Mutations of a minibinder against a DUF5615 domain-containing protein

The target, a DUF5615 domain-containing protein from Methanobrevibacter, has the sequence: MVVFNMEFICPVLGEGDERDFIAIGHAENFKIAVFTDLDMYHEGCKYLGVSGYEPIKVSDKLFKDLAKKDDEFTGIIVNIHNEKKIINKEELERL

The starting binder, 65 residues long, has the sequence: QEDEEGKKYYFIFSYNPNKDGIVPLRPIGIIQDDDIDEEDMISFDLKEAIELYFYYSLKYLLALQ

Modelled complex:
């Protein structure tokens, strides 16, 4: 069992139950864009052409819970502007 | 209308995971990226991206009702 949480910096709009994340791909198969640090966050948002989002640290627990709840969510994409590392649903469950 | 040969496009949505039923994805853009691994993500050509952007926008508006 993994005892260490991973944390990502995510573009987030709003608060609480009204928080929006950035999803990439297809409405029936999308991944959430995340970044490894603040520099990557700023570069990534520029690459995506998005503004008005705030950099929020989130744990992998959010994505593990989401993977159980939402069939259309298929994973995360880390540093989409350069590395483009995909962590799919199965890999998220093992973190 | 110009075709973009071999280029891959993806939608960008603003996504609220706390909504029940229809997952509300608000379309906010399209990116062109040829380096994302296709096996892990579904891409579109330019014509598909334009047509489906309208469809996703309508779907979002209906989900607000």
């Amino acid at each position: 069992m993994v005892v260490f949480n991973m944390e990502f910096i995510c573009p987030v709009l709003g608060e609480g139950d009204e928080r929006d994340f950035i999803a990439i791909g297809h409405a029936e198969n999308f991944k959430i864009a995340v970044f490894t640090d603040l520099d990557m966050y700023h570069e990534g948002c520029k690459y995506l052409g998005v503004s008005g989002y705030e950099p929020i640290k989130v744990s992998d627990k959010l994505f593990k819970d989401l993977a159980k709840k939402d069939d259309e969510f298929t994973g995360i994409i880390v540093n989409i502007h350069n590395e483009k590392k995909i962590i799919n649903k199965e890999e998220l469950e093992r973190l | 209308q110009e075709d973009e040969e071999g280029k891959k496009y993806y939608f960008i949505f603003s996504y609220n995971p706390n909504k029940d039923g229809i997952v509300p994805l608000r379309p906010i853009g399209i990116i062109q990226d040829d380096d994302i691994d296709e096996e892990d993500m579904i891409s579109f050509d330019l014509k598909e991206a334009i047509e489906l952007y309208f469809y996703y926008s309508l779907k979002y508006l209906l989900a607000l009702q």

The site centers on the target strand that runs from Asp20 to Ile24. The binder's first strand lies alongside it, with backbone hydrogen bonds from binder Phe11, Phe13 and Tyr15 to target Gly25, Ala23 and Phe21, respectively. The binder's second strand reaches target Tyr47, Leu48 and Tyr53, and the following loop extends across target Ile77, Ile80, Lys84 and Ile86 toward His26.

All structures and effects on binding described here are a model's predictions, and none has been measured. Each mutant is compared with the reference, the best design up to that point, which is initially the starting binder.

The first mutant combines I12V and Y15F, and the predicted effect is neutral. Both lie in the binder's first strand. The shorter Val12 still touches target Ile24 but no longer reaches Leu48. Phe15 keeps the backbone pairing and stays against target Phe30, Ile32 and Leu66, while losing the contact with Ala23 and, for lack of a hydroxyl, the hydrogen bond to Asp70. The remaining nonpolar contacts appear sufficient, and the reference is unchanged.

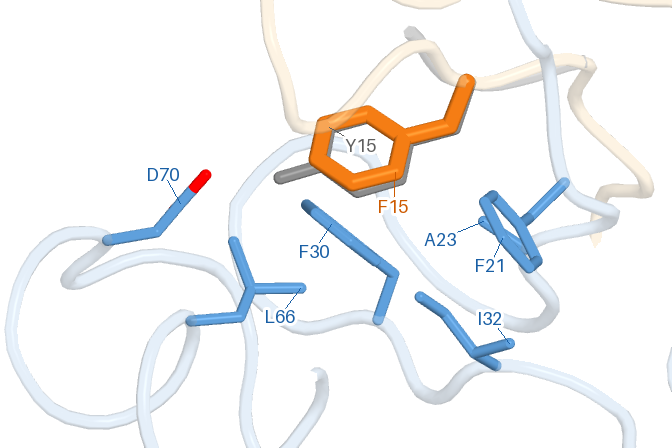
Y15F near target Phe21, Phe30, Ile32, Leu66 and Asp70, with the old side chain in gray, the new one in orange and target residues in blue. Only one of the repeated predictions is pictured each time, with dashes for its possible hydrogen bonds; the text follows the consensus of the predictions, so the two can differ.

S14A, in the same strand, also has a neutral predicted effect. Binder Ser14 forms hydrogen bonds with target Asp20 and Tyr53, whereas alanine merely rests against Asp20. Binder Tyr15 loses touch with target Ala23 and Leu66, but binder Arg26 gains a salt bridge to Asp20, which may offset these losses. The serine stays.

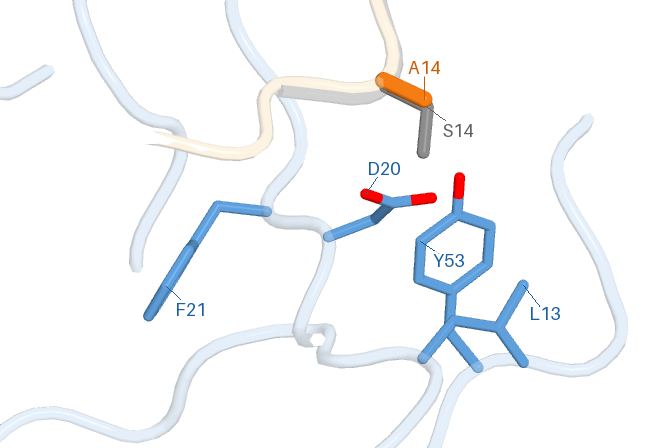
S14A with target Leu13, Asp20, Phe21 and Tyr53.

For R26K, no appreciable effect is predicted. Arg26, in the binder's second strand, only grazes target Leu13, Asp20 and Tyr53 in the reference, and lysine makes no lasting contact. The mutation preserves the charge and gives up little, so the result is unsurprising. It is not adopted.

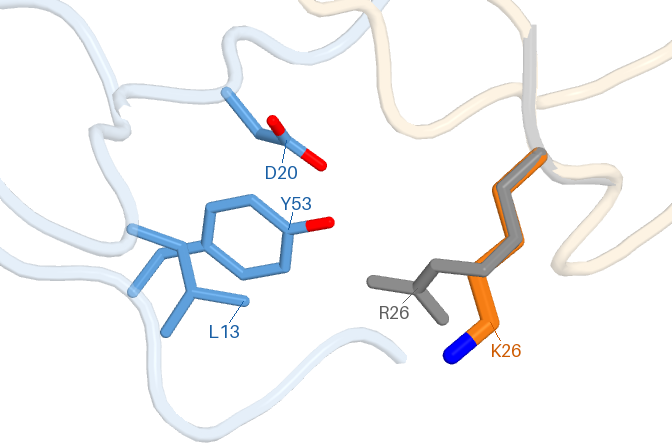
R26K with target Leu13, Asp20 and Tyr53.

D40E has a positive predicted effect. Position 40 lies in the loop after the binder's second strand, where aspartate makes a backbone hydrogen bond to target Lys31 and leans against Ile86. Glutamate preserves both and adds a hydrogen bond to target Asn88. Its extra methylene probably brings the carboxylate within reach of this polar partner without changing the charge. This mutant becomes the reference.

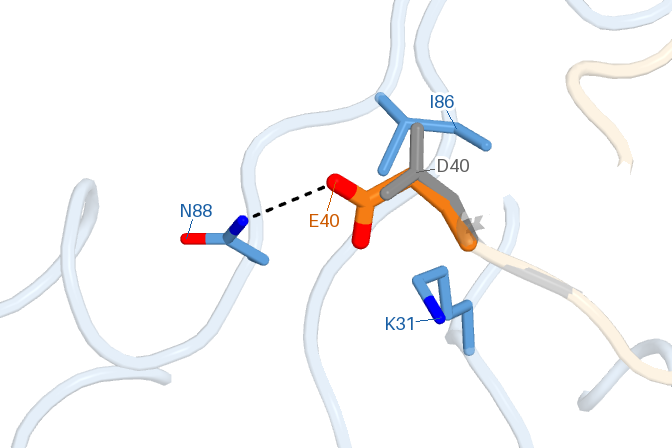
D40E with target Lys31, Ile86 and Asn88.

With I22P, the predicted effect is neutral. Neither residue holds a contact with the target from this position, in the loop between the binder's first two strands. Proline restricts the backbone, which the loop seems to accommodate without benefit, and Ile22 remains.

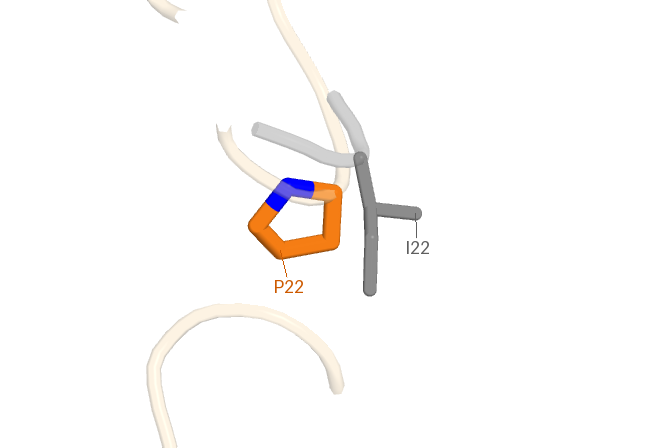
I22P, with no target residue close enough to be drawn.

F11L and K19R are introduced together, and their predicted effect is positive. Binder Leu11 makes the same backbone hydrogen bond to target Gly25 as phenylalanine, and Arg19, in the loop after the first strand, only brushes target Glu18, as lysine does. Elsewhere, binder Ile28 recovers a contact with target Tyr53 that is also present in the starting design. The contacts at the mutated positions do not explain the gain, and neither mutation can be credited alone. Both join D40E in the new reference.

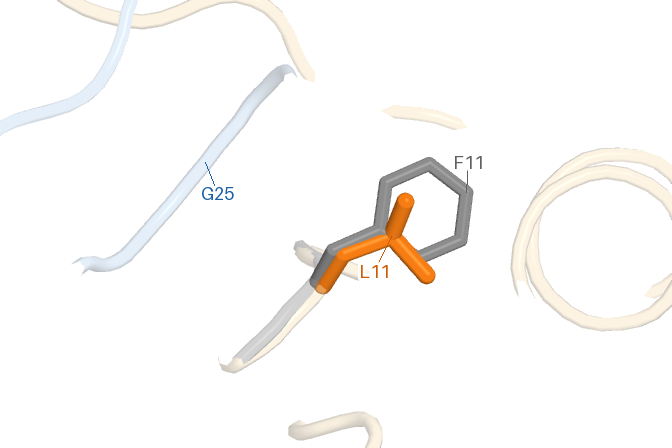
F11L with target Gly25.

Pairing I12Y with D33V gives a negative predicted effect. Binder Tyr12 keeps the contacts with target Ile24 and Leu48 and adds a hydrogen bond to the Leu48 backbone. In the second strand, Val33 still touches target Lys84 but cannot reproduce the aspartate's salt bridge to it or its hydrogen bond to Tyr47. Binder Gln32 gains a backbone hydrogen bond to Tyr47, while binder Ile28, Asp35 and Ile36 lose contact with target Tyr53, Lys84 and Ile80, respectively. Removing a carboxylate beside a lysine is a plausible cost, though the bulk of Tyr12 could also displace its neighbors. Both mutations are dropped.

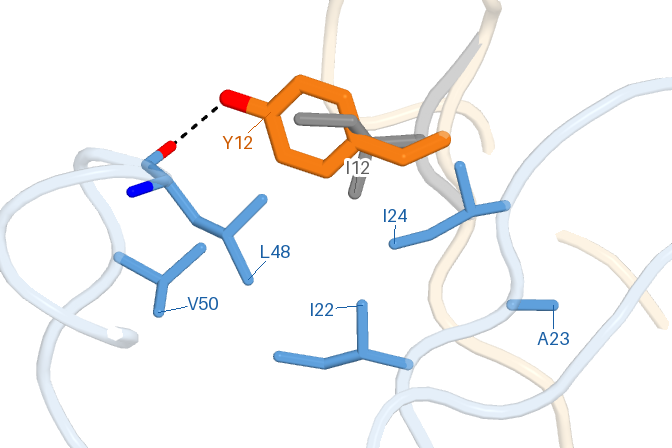
I12Y with target Ile22, Ala23, Ile24, Leu48 and Val50.

The combination of S14A and I31L is predicted to be neutral. Binder Ala14 again lacks the hydrogen bonds to target Asp20 and Tyr53. In the second strand, Leu31 extends the isoleucine's contact with target Leu48 to Tyr47 and Ile80. Binder Phe13 gains a contact with target His26, but binder Ile12 separates from Leu48 and Ile28 from Tyr53. Nonpolar contact seems to be redistributed with no net gain, and the reference stands.

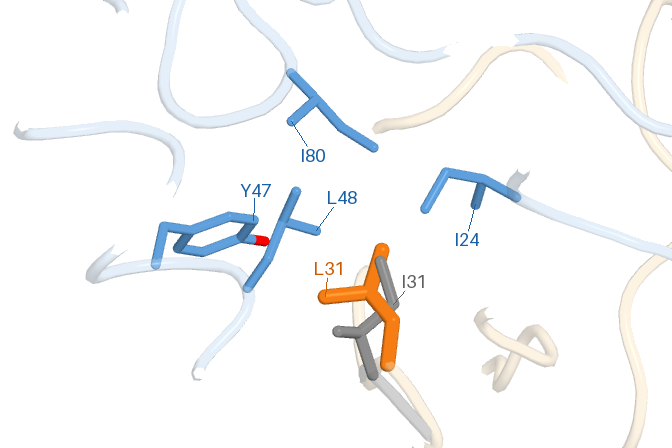
I31L with target Ile24, Tyr47, Leu48 and Ile80.

K47E reverses a charge in the binder's helix, with no discernible predicted effect. Neither lysine nor glutamate engages the target steadily, which probably explains why the sign of the charge matters so little here. Lys47 is kept.

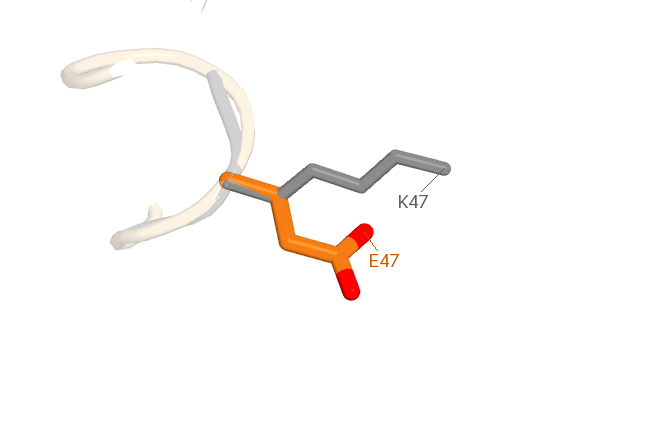
K47E, with no target residue close enough to be drawn.

S14A is next tested alone on the current reference, and its predicted effect is neutral. The hydrogen bonds to target Asp20 and Tyr53 disappear, as do the contacts of binder Tyr15 with target Leu66 and binder Ile28 with Tyr53. Binder Phe13 and Tyr15 gain contacts with target His26 and Phe21, respectively. No new salt bridge from binder Arg26 appears this time, so the serine hydroxyl seems dispensable even without that compensation. Alanine offers no advantage, however, and is not retained.

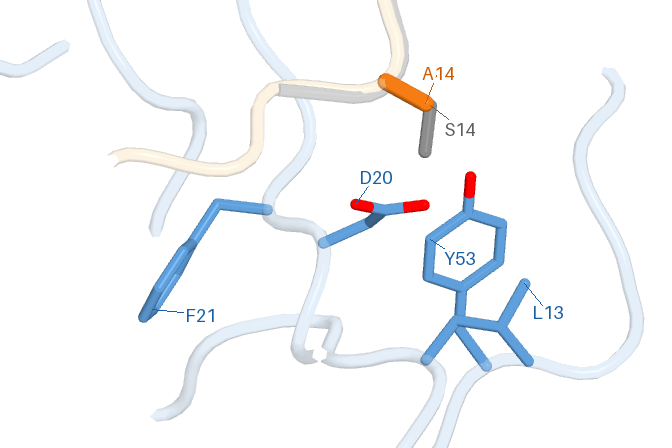
S14A with target Asp20 and Tyr53, and nearby Leu13 and Phe21.

For Y10K with I12L, the predicted effect is negative. Binder Tyr10 lies over target Gly25, whereas Lys10 contacts Ile24 instead. Leu12 touches target Ile24 and Leu48 just as isoleucine does. Farther along the binder, Ser14 loses its hydrogen bond to target Tyr53, Tyr15 its contact with Ala23, and Pro17 its backbone hydrogen bond to Lys69. New contacts from binder Phe13, Ile36 and Met41 to target His26, Lys84 and Ile77 do not make up the difference. A flat ring suits the surface over a glycine, and both tyrosine and isoleucine favor strand structure, so either mutation could unsettle the pairing. Neither is carried forward.

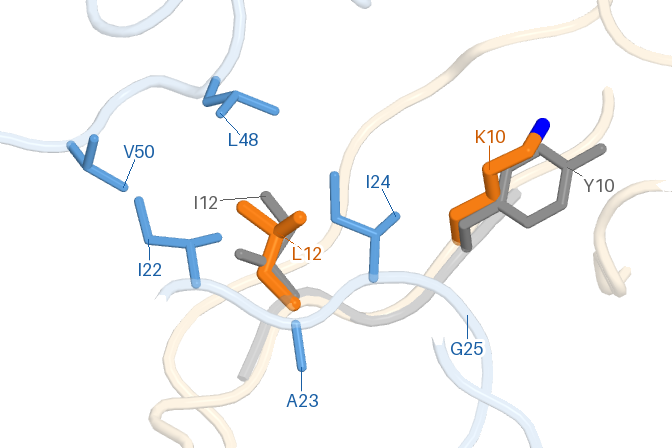
Y10K and I12L with target Ile22, Ala23, Ile24, Gly25, Leu48 and Val50.

A mutant carrying L11F and I36L has a negative predicted effect. Restoring binder Phe11 leaves the backbone hydrogen bond to target Gly25 intact. In the loop after the second strand, Ile36 sits against target Ile77 and Ile80, but Leu36 leaves both for Lys84. Binder Met41 picks up Ile77, and binder Tyr15 loses target Leu66. The different branching of leucine may fit this hydrophobic patch less well, but the mutant also reverses half of an earlier favorable pair, so the cause is unresolved. The reference keeps Leu11 and Ile36.

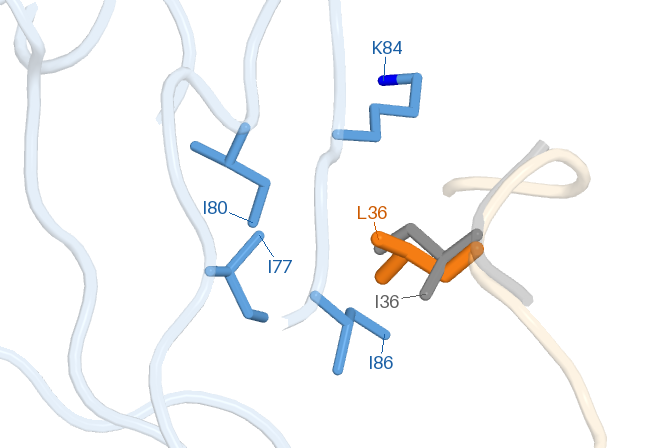
I36L with target Ile77, Ile80, Lys84 and Ile86.

R19K and I42P together are neutral in their predicted effect. Binder Lys19 now forms a salt bridge with target Glu18. Pro42 exchanges the isoleucine's contacts with target His26 and Asn29 for a backbone hydrogen bond to His26, and binder Tyr56 gains a hydrogen bond to target Glu28. The polar gains may balance the lost packing. The result hints that Arg19 is not essential, although the accompanying mutation prevents a firm conclusion. Neither is adopted.

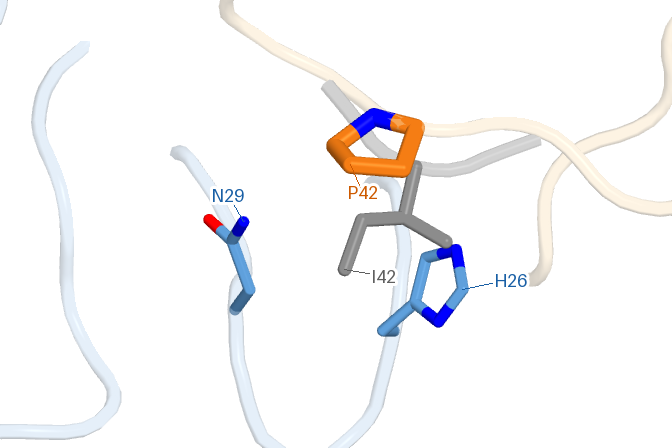
I42P with target His26 and Asn29.

The predicted effect of K59A is negligible. This position in the binder's helix has no persistent target contact with either side chain. The backbone hydrogen bond from binder Pro17 to target Lys69 lapses without evident cost, suggesting that it contributes little. The reference is unchanged.

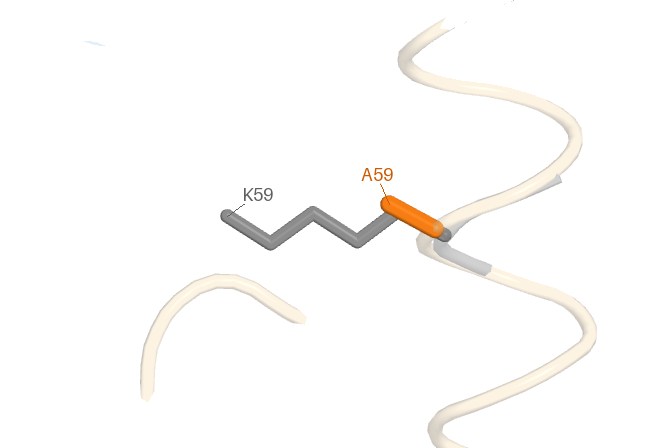
K59A, with no target residue close enough to be drawn.

I31L on its own yields a neutral predicted effect. Binder Leu31 again touches target Tyr47 and Ile80 as well as Leu48, this time with no contacts lost elsewhere. Either aliphatic side chain apparently serves this hydrophobic surface, and broader contact does not by itself improve the prediction. Ile31 stays.

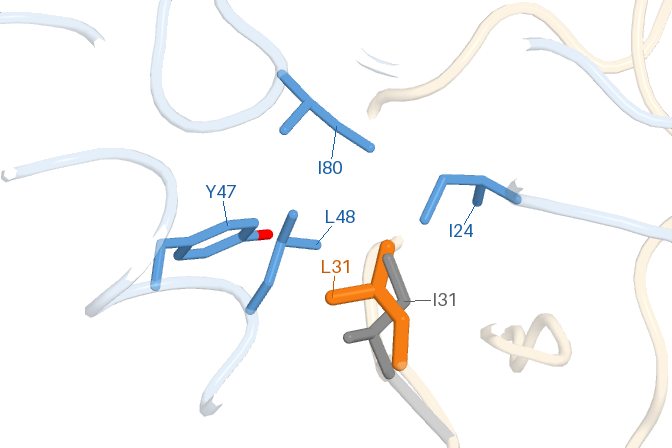
I31L with target Tyr47, Leu48 and Ile80, and nearby Ile24.

When I36F is combined with F44T, the predicted effect is strongly negative. Binder Phe36 keeps target Ile77 but gives up Ile80, reaching Ile24 and Lys31 instead. Thr44 loses the contact that the phenylalanine ring makes with target His26. Binder Glu40 gains a salt bridge to Lys31 but loses its backbone hydrogen bond to that residue and its contact with target Ile86, while binder Asp33 loses its packing against target Lys84. A larger side chain at one end of the loop and a smaller one at the other probably change how the loop is seated, though their shares cannot be separated. Both are discarded.

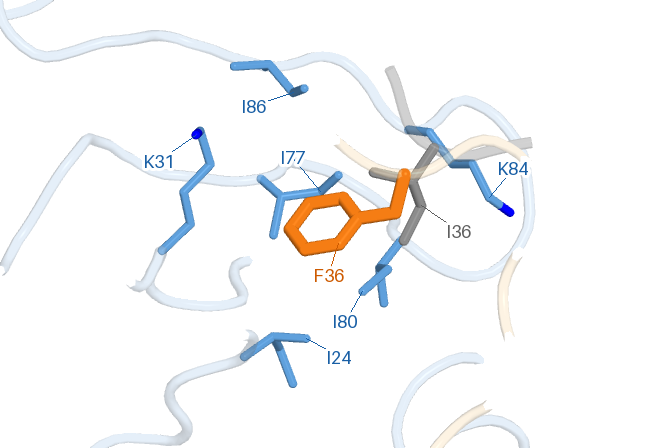
I36F with target Ile24, Lys31, Ile77, Ile80, Lys84 and Ile86.

F44H with Y56S produces a large negative predicted effect. Binder His44, although aromatic, does not maintain the contact with target His26, and Ser56 in the helix loses the tyrosine's contact with target Ala27. Binder Glu40 again loses its backbone hydrogen bond to target Lys31 and its contact with Ile86, and binder Ile28 leaves target Tyr53. The first strand gains contacts, through Tyr10 with target Ile24 and through Phe13 with Ala23 and His26, but these do not compensate. The same disturbance at Glu40 accompanies both replacements of Phe44, suggesting that a hydrophobic ring there helps hold the loop in place. Neither replacement is tested alone, and the loss of Tyr56 may matter as well. The reference is retained.

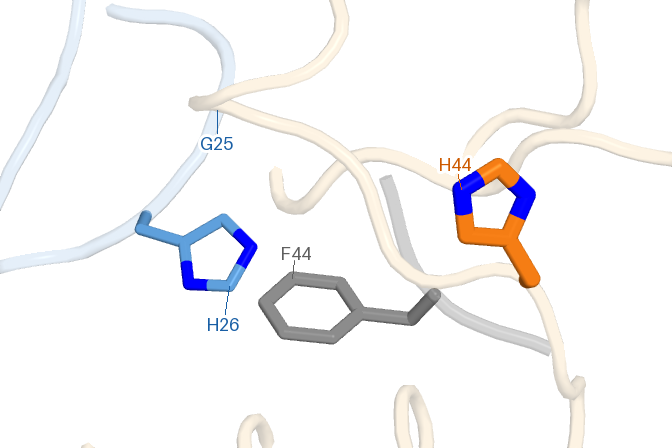
F44H with target Gly25 and His26.

For N16R with R19Y, the net predicted effect is neutral. Binder Asn16, just past the first strand, forms hydrogen bonds with target Glu18 and the backbone of Asp17. Arg16 instead lies against Glu18 and Asp20 and forms a salt bridge with Asp20. Tyr19 gives up the arginine's slight contact with Glu18, and binder Pro17 loses its bond to target Lys69. This acidic stretch seems to accept either an amide or a positive charge, and neither mutation is kept.

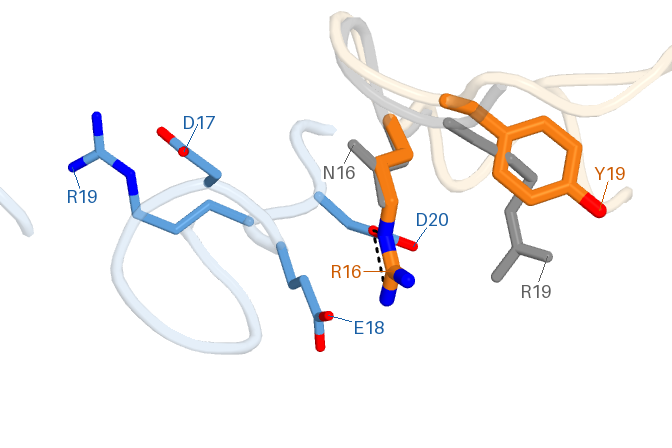
N16R and R19Y with target Asp17, Glu18, Arg19 and Asp20.

E39K likewise has a neutral predicted effect. Although it adjoins binder Glu40, this loop position makes no sustained target contact as glutamate or lysine. The charge reversal is presumably tolerated for that reason, and the reference does not change.

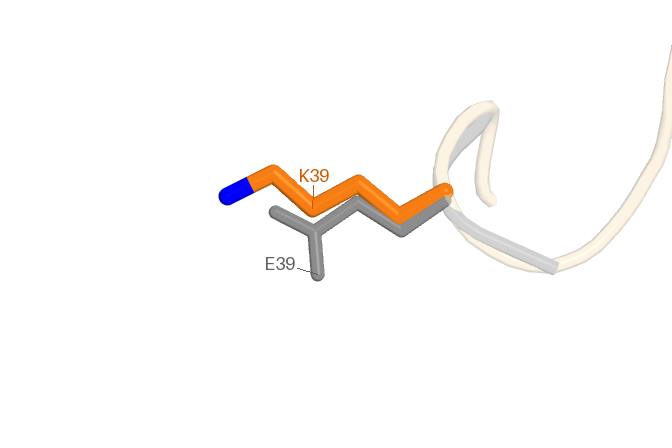
E39K, with no target residue close enough to be drawn.

The best design overall carries F11L, K19R and D40E. It is predicted to be far better than the starting binder, and its interface is modelled with confidence. Its sequence is: QEDEEGKKYYLIFSYNPNRDGIVPLRPIGIIQDDDIDEEEMISFDLKEAIELYFYYSLKYLLALQ

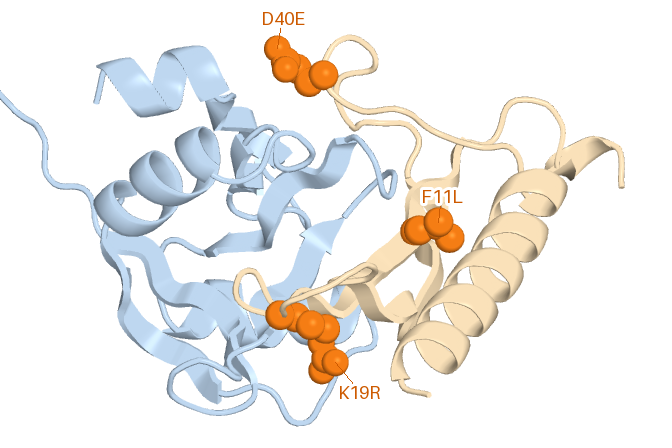
The final complex, with the target in pale blue, the binder in pale orange and the side chains that differ from the start as orange spheres.

The predictions favor a binder that pairs its first strand with target Phe21, Ala23 and Gly25 and surrounds that pairing with hydrophobic side chains. On the binder, these include aromatic rings at position 15, against target Phe30, Ile32 and Leu66, and at position 10, over Gly25. Aliphatic residues suit position 12, against target Ile24, and position 31, against Leu48. Leucine at position 11 is favored in combination with Arg19, for reasons the contacts do not reveal.

The clearest single preference is for glutamate over aspartate at binder position 40, where it reaches target Asn88. Evidence from paired mutations also favors keeping binder Asp33 beside target Tyr47 and Lys84, Ile36 against Ile77 and Ile80, Phe44 against His26, and Tyr56 against Ala27. The hydroxyls of binder Ser14 and Tyr15 appear optional, and the mutations tried at binder positions 22, 26, 39, 47 and 59 make little difference.

The predictions argue against Lys10 with Leu12, Tyr12 with Val33, and Phe11 with Leu36. They argue most strongly against putting a polar residue in place of binder Phe44 while also enlarging Ile36 or shortening Tyr56.